The surface this binder covers on its target, a bacterial enoyl-CoA hydratase, combines a helical stretch near the end of the chain with helices and loops from much earlier in the sequence. It offers small alanines and glycines among polar and charged side chains. The binder is a 91-residue miniprotein that meets it with its third and fifth helices. Every structure and binding outcome here is computed, not measured.

Target sequence: MTIPTYSTLHIEHDQGVATVSINNPPVNVLDVALMSDIRAFLTQVRDDPQTRVIVFQSADPEFFIAHVDMTLIDEPNAFDQFAKDLPNGLNPFQALGEMIQAQPQVTIVKLEGLARGGGAEFVAAVDMAFAAIGRAGLAQCEALMGIIPGGGGTQYLSQRMTRGRALEVILGVELIDALLAERYGWVNRALPANELDAFVHRIATNIAALPEGVIAAAKKAIPPADLSEDFLREHKAWAGLFAHPAAEKLIRGGLQAGAQTKVGEQDLEQLLRDLSAS

Starting binder: DDLEEIFDELDDDDDIDDFLDDLLDEKDEKRVNRFIRVLEYKIFYEGDEDEKIKKKALRTLKKLKKKLKKYPKLAKKFETLIDNILYVGEQ

The two are predicted to dock like this:
Amino acid sequence: MTIPTYSTLHIEHDQGVATVSINNPPVNVLDVALMSDIRAFLTQVRDDPQTRVIVFQSADPEFFIAHVDMTLIDEPNAFDQFAKDLPNGLNPFQALGEMIQAQPQVTIVKLEGLARGGGAEFVAAVDMAFAAIGRAGLAQCEALMGIIPGGGGTQYLSQRMTRGRALEVILGVELIDALLAERYGWVNRALPANELDAFVHRIATNIAALPEGVIAAAKKAIPPADLSEDFLREHKAWAGLFAHPAAEKLIRGGLQAGAQTKVGEQDLEQLLRDLSAS
Amino acid sequence: DDLEEIFDELDDDDDIDDFLDDLLDEKDEKRVNRFIRVLEYKIFYEGDEDEKIKKKALRTLKKLKKKLKKYPKLAKKFETLIDNILYVGEQ
Repeated sequence: MTIPTYSTLHIEHDQGVATVSINNPPVNVLDVALMSDIRAFLTQVRDDPQTRVIVFQSADPEFFIAHVDMTLIDEPNAFDQFAKDLPNGLNPFQALGEMIQAQPQVTIVKLEGLARGGGAEFVAAVDMAFAAIGRAGLAQCEALMGIIPGGGGTQYLSQRMTRGRALEVILGVELIDALLAERYGWVNRALPANELDAFVHRIATNIAALPEGVIAAAKKAIPPADLSEDFLREHKAWAGLFAHPAAEKLIRGGLQAGAQTKVGEQDLEQLLRDLSAS
Repeated sequence: DDLEEIFDELDDDDDIDDFLDDLLDEKDEKRVNRFIRVLEYKIFYEGDEDEKIKKKALRTLKKLKKKLKKYPKLAKKFETLIDNILYVGEQ
């Protein structure tokens, strides 16, 4: 058995479960390195019959995935490599979500910290997610940078909650705690932080022990939505806003004010709102 | 160098071809990227309310794609981005 080495992931295999710990300091931004490692892992494990469940977690106690790397504003086409084999019209972040949803394994997020933007889209793209009360937080922060979610978030939220709640998340832009995230349908369950490890371990190992063929049959009977036309609509809206000079100014201002640092990411929403006040 | 202003002043196919030839002969990847962003802005932001601007920007991008065939390094770097913009913009 080949044991791959990833710069941003630590992977442990046990009893049909692959536990993937994200470690991309300081705040686990979704940069080229992290996306490359996630995609490489998903490709490698896809045809491994010994891996039946994937649990994503974070090595960082405060951050799951902070958001997409904002310094990409300076990187022409850095992510284009991740969309080469997909139909025209998907951007690399939508394509990551499609790859996650197409996995034969059951995918689980154990959410013990903050996930924003593309990080929150990752949480929505897996089959199920469980969040720690008092530690987990979710937001779609893009509106404060003059854009909207571009990696599937407008569609994932619309599928999981009422239109009014999706608009509240996307336009109201607040960090939502585990209990509200559960109430809105963004995650499966909010659990006490001291009970989350045992619960996720139990559900993952129970799923991994199911008879041959059961996981595939269930996922085929409950397929992901076909979002092809919806993703085109999202991308058009996102692309127009992202190309507007206001977005570049706000993204650069956010970085200058402390985005992607541990301190700045504690209350990123306020950090970004303060840019508009000045 | 205000590439948006330059784009606005291009009147016909000869002007567009001349500009694109100059842009590509410089082989400045950052400047090519900035111009593609101007076209993206014209297609998706201004073009949502002005069909003439959208059509001009789409035509310019199509010409850029064709001319890039003569510049393999630039084509490899930008062809996926350009194809995606054209596909979505023509929907």

Each step makes a substitution in the incumbent, the best binder so far, and is judged against it.

Q: Briefly, what does Y45E do to binding?

A: It is predicted to impair it. In helix 3, the binder's Y45 rests against target G240 and H244, whereas the glutamate variant cannot be placed reliably. A charged carboxylate is probably a poor replacement for a broad ring lying over glycine.

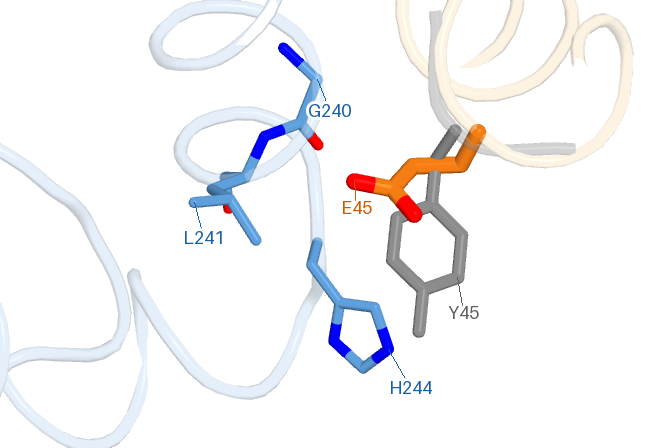
Y45E, with the old side chain in gray, the new one in orange, and target G240, L241 and H244 in blue. The close-ups each come from a single predicted structure, whose polar contacts are dashed; the discussion ignores those that don't recur across predictions.

Q: How should Y87P affect complex formation?

A: Complex formation is predicted to be disfavoured. The binder's Y87, in helix 5, lies against target N88, G89 and L232, and with proline no dependable complex emerges. Proline removes the aromatic ring and tends to disrupt helices, and either could be responsible.

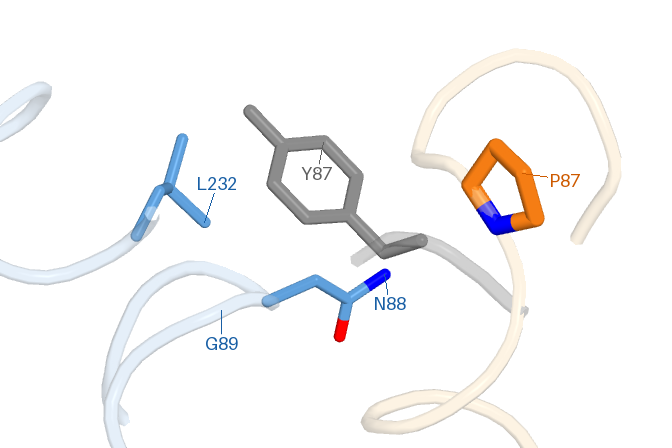
Y87P, laid onto the earlier design's pose beside target N88, G89 and L232.

Q: Does the F44Y variant lose affinity for the target?

A: Yes, predicted affinity falls. The binder's F44, in helix 3, sits against target K236 and A239, but the tyrosine variant's placement is uncertain. The added hydroxyl may be awkward against alanine and the hydrocarbon stem of lysine.

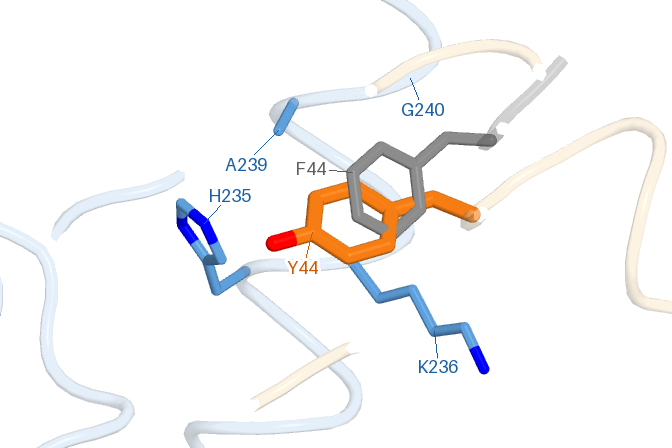
F44Y near target H235, K236, A239 and G240.

Q: What's the verdict on E40Q?

A: Favourable: predicted binding improves greatly. In helix 3, the binder's E40 touches target A239 and A243. Glutamine keeps both contacts and adds a hydrogen bond to the A239 backbone. Its amide can donate a hydrogen to a carbonyl oxygen, which charged glutamate cannot, and this likely explains the gain. The E40Q design becomes the incumbent.

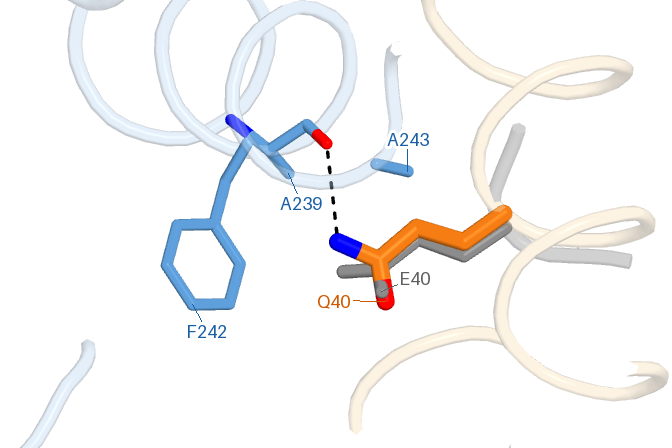
E40Q with target A239, F242 and A243.

Q: True or false: on this new incumbent, F44Y changes binding very little?

A: False; modelled binding deteriorates sharply. Tyrosine retains target K236 and A239 and also reaches G240, but the surrounding contacts shift. Binder Q40 loses its backbone hydrogen bond, while binder N33 and Y45 leave target P76 and H244, respectively. New contacts from binder R37 to target F242 and A243, and from binder K77 to target E75, apparently fail to compensate.

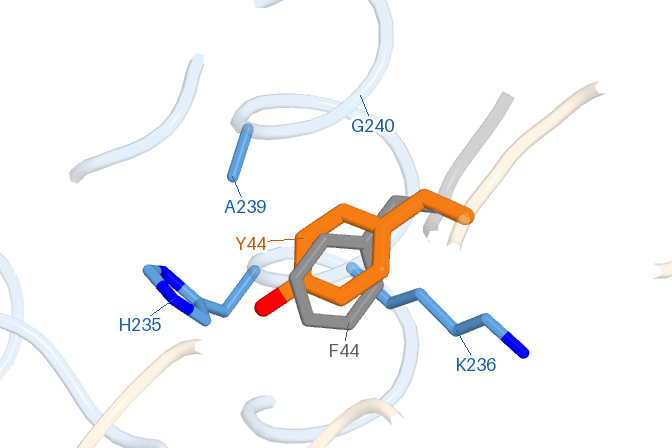
F44Y in the E40Q design, beside target H235, K236, A239 and G240.

Q: In short, what does K76R mean for binding?

A: Essentially no effect is predicted. Lysine and arginine at this helix 5 position both only graze target N77, so trading one positive side chain for another has little to act on. The incumbent keeps K76.

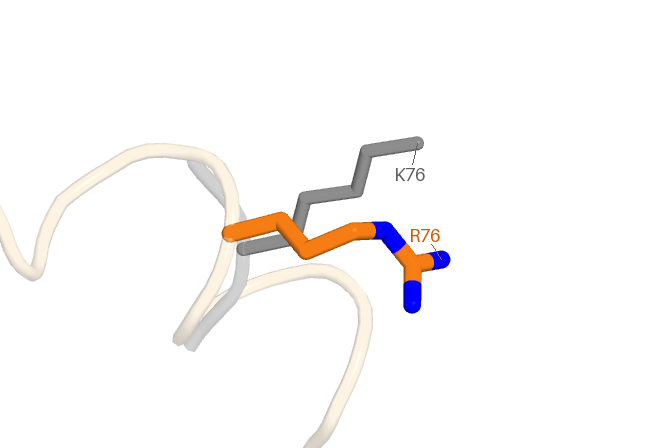
K76R, with no target residue near enough to be drawn.

Q: What would you predict for complex formation with V88M?

A: It is computed to be strongly disfavoured. The binder's V88, in helix 5, nestles among target G89, L232, H235 and K236. Methionine loses K236, and binder N84 loses its hydrogen bond to target H235. The longer chain may fit poorly where compact valine sits.

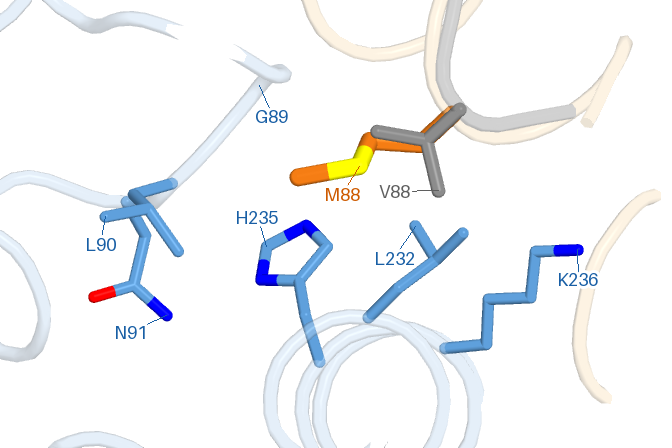
V88M among target G89, L232, H235, K236 and their neighbours.

Q: Does R37H cost the binder affinity?

A: Yes, affinity is expected to drop. In the incumbent, R37 of helix 3 hydrogen-bonds to the backbone of target F242 and forms a salt bridge with target E248. Histidine merely brushes target A243, probably lacking the reach and steady positive charge for those interactions.

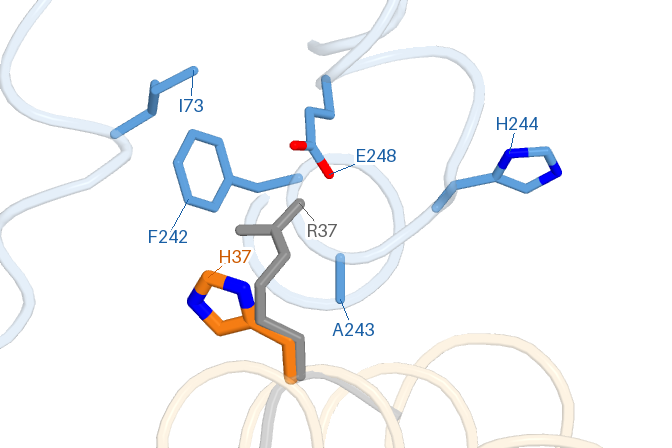
R37H with target I73, F242, A243, H244 and E248.

Q: What's the verdict on F44T?

A: Unfavourable, with much weaker predicted binding. The ring that meets target K236 and A239 is gone, and no trustworthy bound arrangement is found. Threonine is presumably too small and polar to cover that patch.

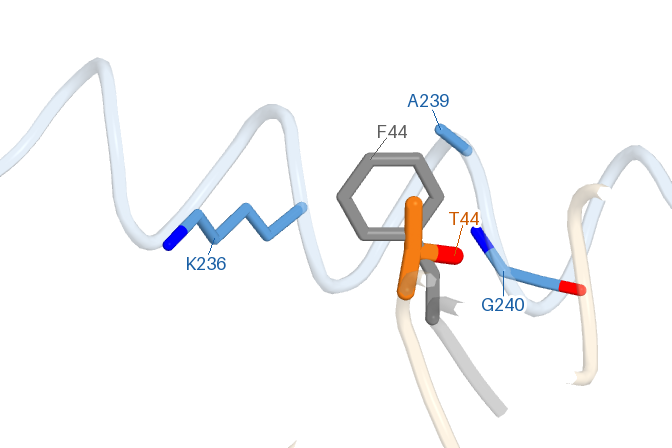
F44T beside target K236, A239 and G240.

Q: True or false: N84Y leaves binding close to the incumbent's?

A: True, as modelled. The binder's N84, in helix 5, hydrogen-bonds to target H235. Tyrosine instead bonds to the backbone of target G89 and N91, and lies against them, L90 and H235. The contacts do not explain why this richer set brings no gain. N84 stays.

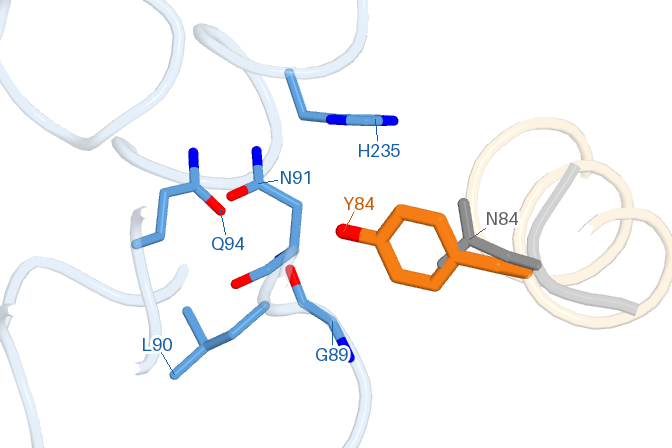
N84Y with target G89, L90, N91, Q94 and H235.

Q: Briefly, Y87F and binding?

A: No appreciable effect is predicted. Either ring covers the target loop at N88 and G89, suggesting that the hydroxyl contributes little. The incumbent retains tyrosine.

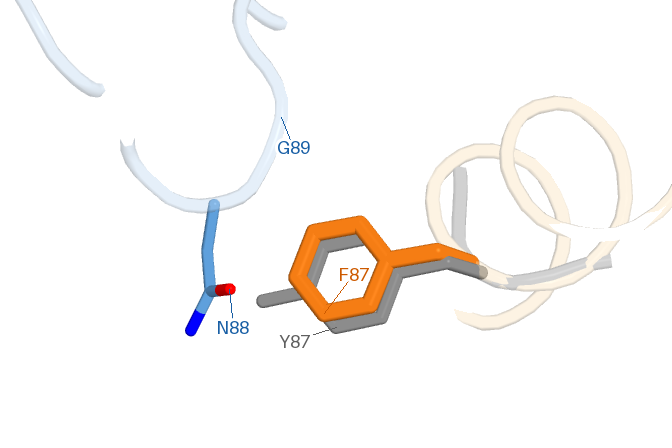
Y87F next to target N88 and G89.

Q: How would you expect F44Q to affect complex formation?

A: The complex is predicted to be heavily disfavoured. Phenylalanine leans on target K236 and A239, while the glutamine variant has no convincing docked position. Together with threonine and tyrosine, this suggests that the site prefers a wholly nonpolar ring.

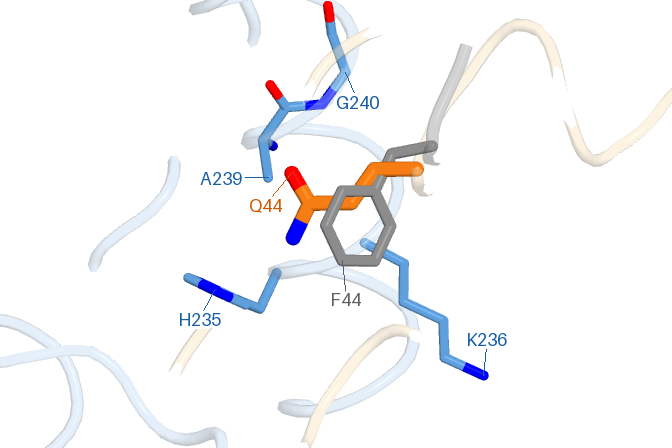
F44Q, superimposed on the earlier design's pose near target H235, K236, A239 and G240.

Q: Does the T80N variant lose affinity?

A: No, computed affinity is preserved. The binder's T80, in helix 5, touches target D80, and asparagine adds a hydrogen bond to it. That bond may only replace ones both groups would otherwise make with water. The substitution is not kept.

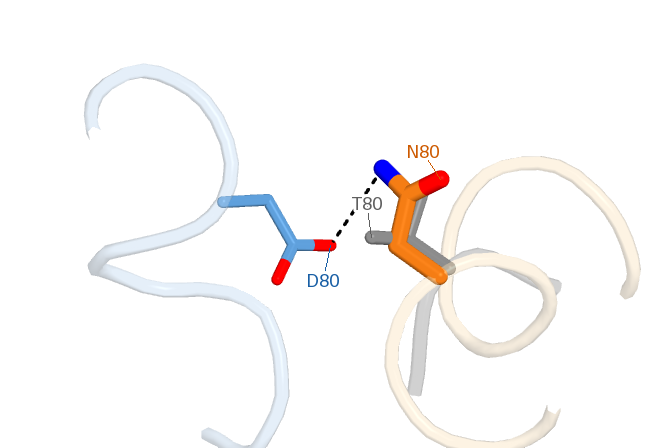
T80N beside target D80.

Q: What's the verdict on T80I?

A: Favourable: modelled binding improves. Isoleucine touches target D80 just as threonine does, so the contacts alone give no explanation. Its larger nonpolar surface or greater tendency to form a helix may help. T80I joins E40Q in the incumbent.

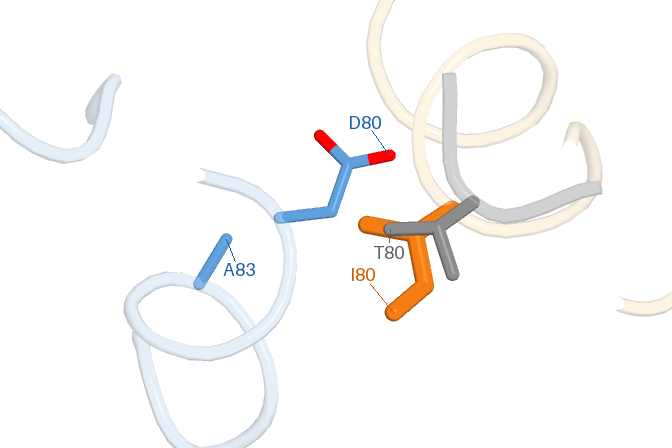
T80I with target D80 and A83.

Q: True or false: Y45G makes little difference to binding?

A: False; predicted binding deteriorates. The incumbent's Y45 spans target G240, L241 and H244, while glycine scarcely reaches G240. Binder K77 also loses its backbone hydrogen bond to target N77, although it and binder F78 gain contact with target P76. As with glutamate, losing the ring is the likely cost, and glycine may also loosen the helix.

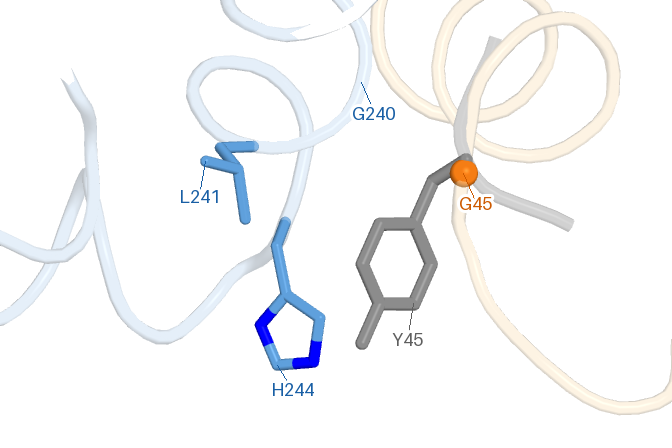
Y45G near target G240, L241 and H244.

Q: In brief, what does L81S do to binding?

A: It is predicted to improve it. The binder's L81, in helix 5, hardly meets target D80, whereas serine hydrogen-bonds to target N77. Salt bridges also appear from binder R37 to target E248 and from binder K77 to target E75. The smaller side chain may let the surfaces settle together more favourably, and L81S is carried forward.

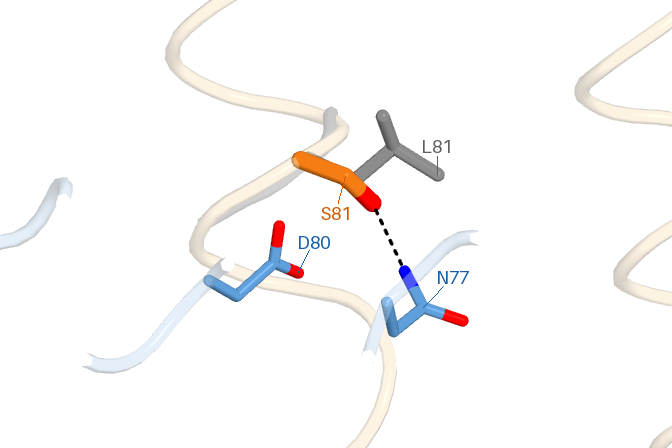
L81S with target N77 and D80.

The best design overall is E40Q+T80I+L81S, with a confidently modelled interface and far better predicted binding than the start.

Final binder: DDLEEIFDELDDDDDIDDFLDDLLDEKDEKRVNRFIRVLQYKIFYEGDEDEKIKKKALRTLKKLKKKLKKYPKLAKKFEISIDNILYVGEQ

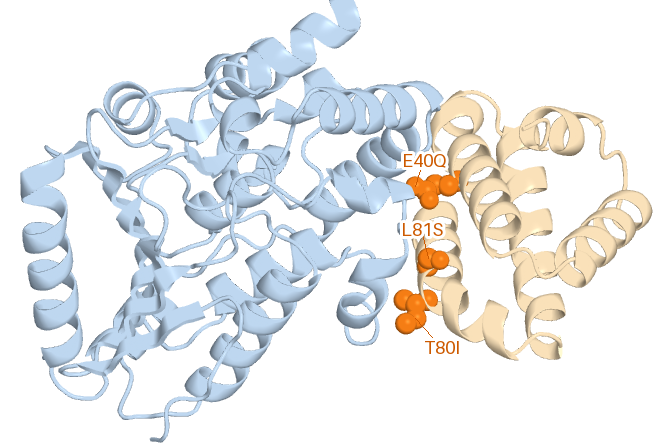
The whole final complex, with the target in pale blue, the binder in pale orange, and the side chains of E40Q+T80I+L81S as orange spheres.

On the binder's helix 3, the predictions favour glutamine at 40 to bond with the backbone of target A239, and arginine at 37 to reach target F242 and E248. They also favour phenylalanine at 44 against target K236 and A239, and tyrosine at 45 across target G240, L241 and H244.

On helix 5, they favour isoleucine at 80 beside target D80, a small hydrogen-bonding serine at 81 for target N77, either tested aromatic ring at 87 over target N88 and G89, and compact valine at 88. Extra hydrogen bonds from binder positions 80 and 84 bring no predicted benefit. The changes to avoid, by these predictions, are removing the aromatic rings at 44 or 45, adding a hydroxyl at 44, shortening 37 to histidine, placing proline at 87, and lengthening 88 to methionine.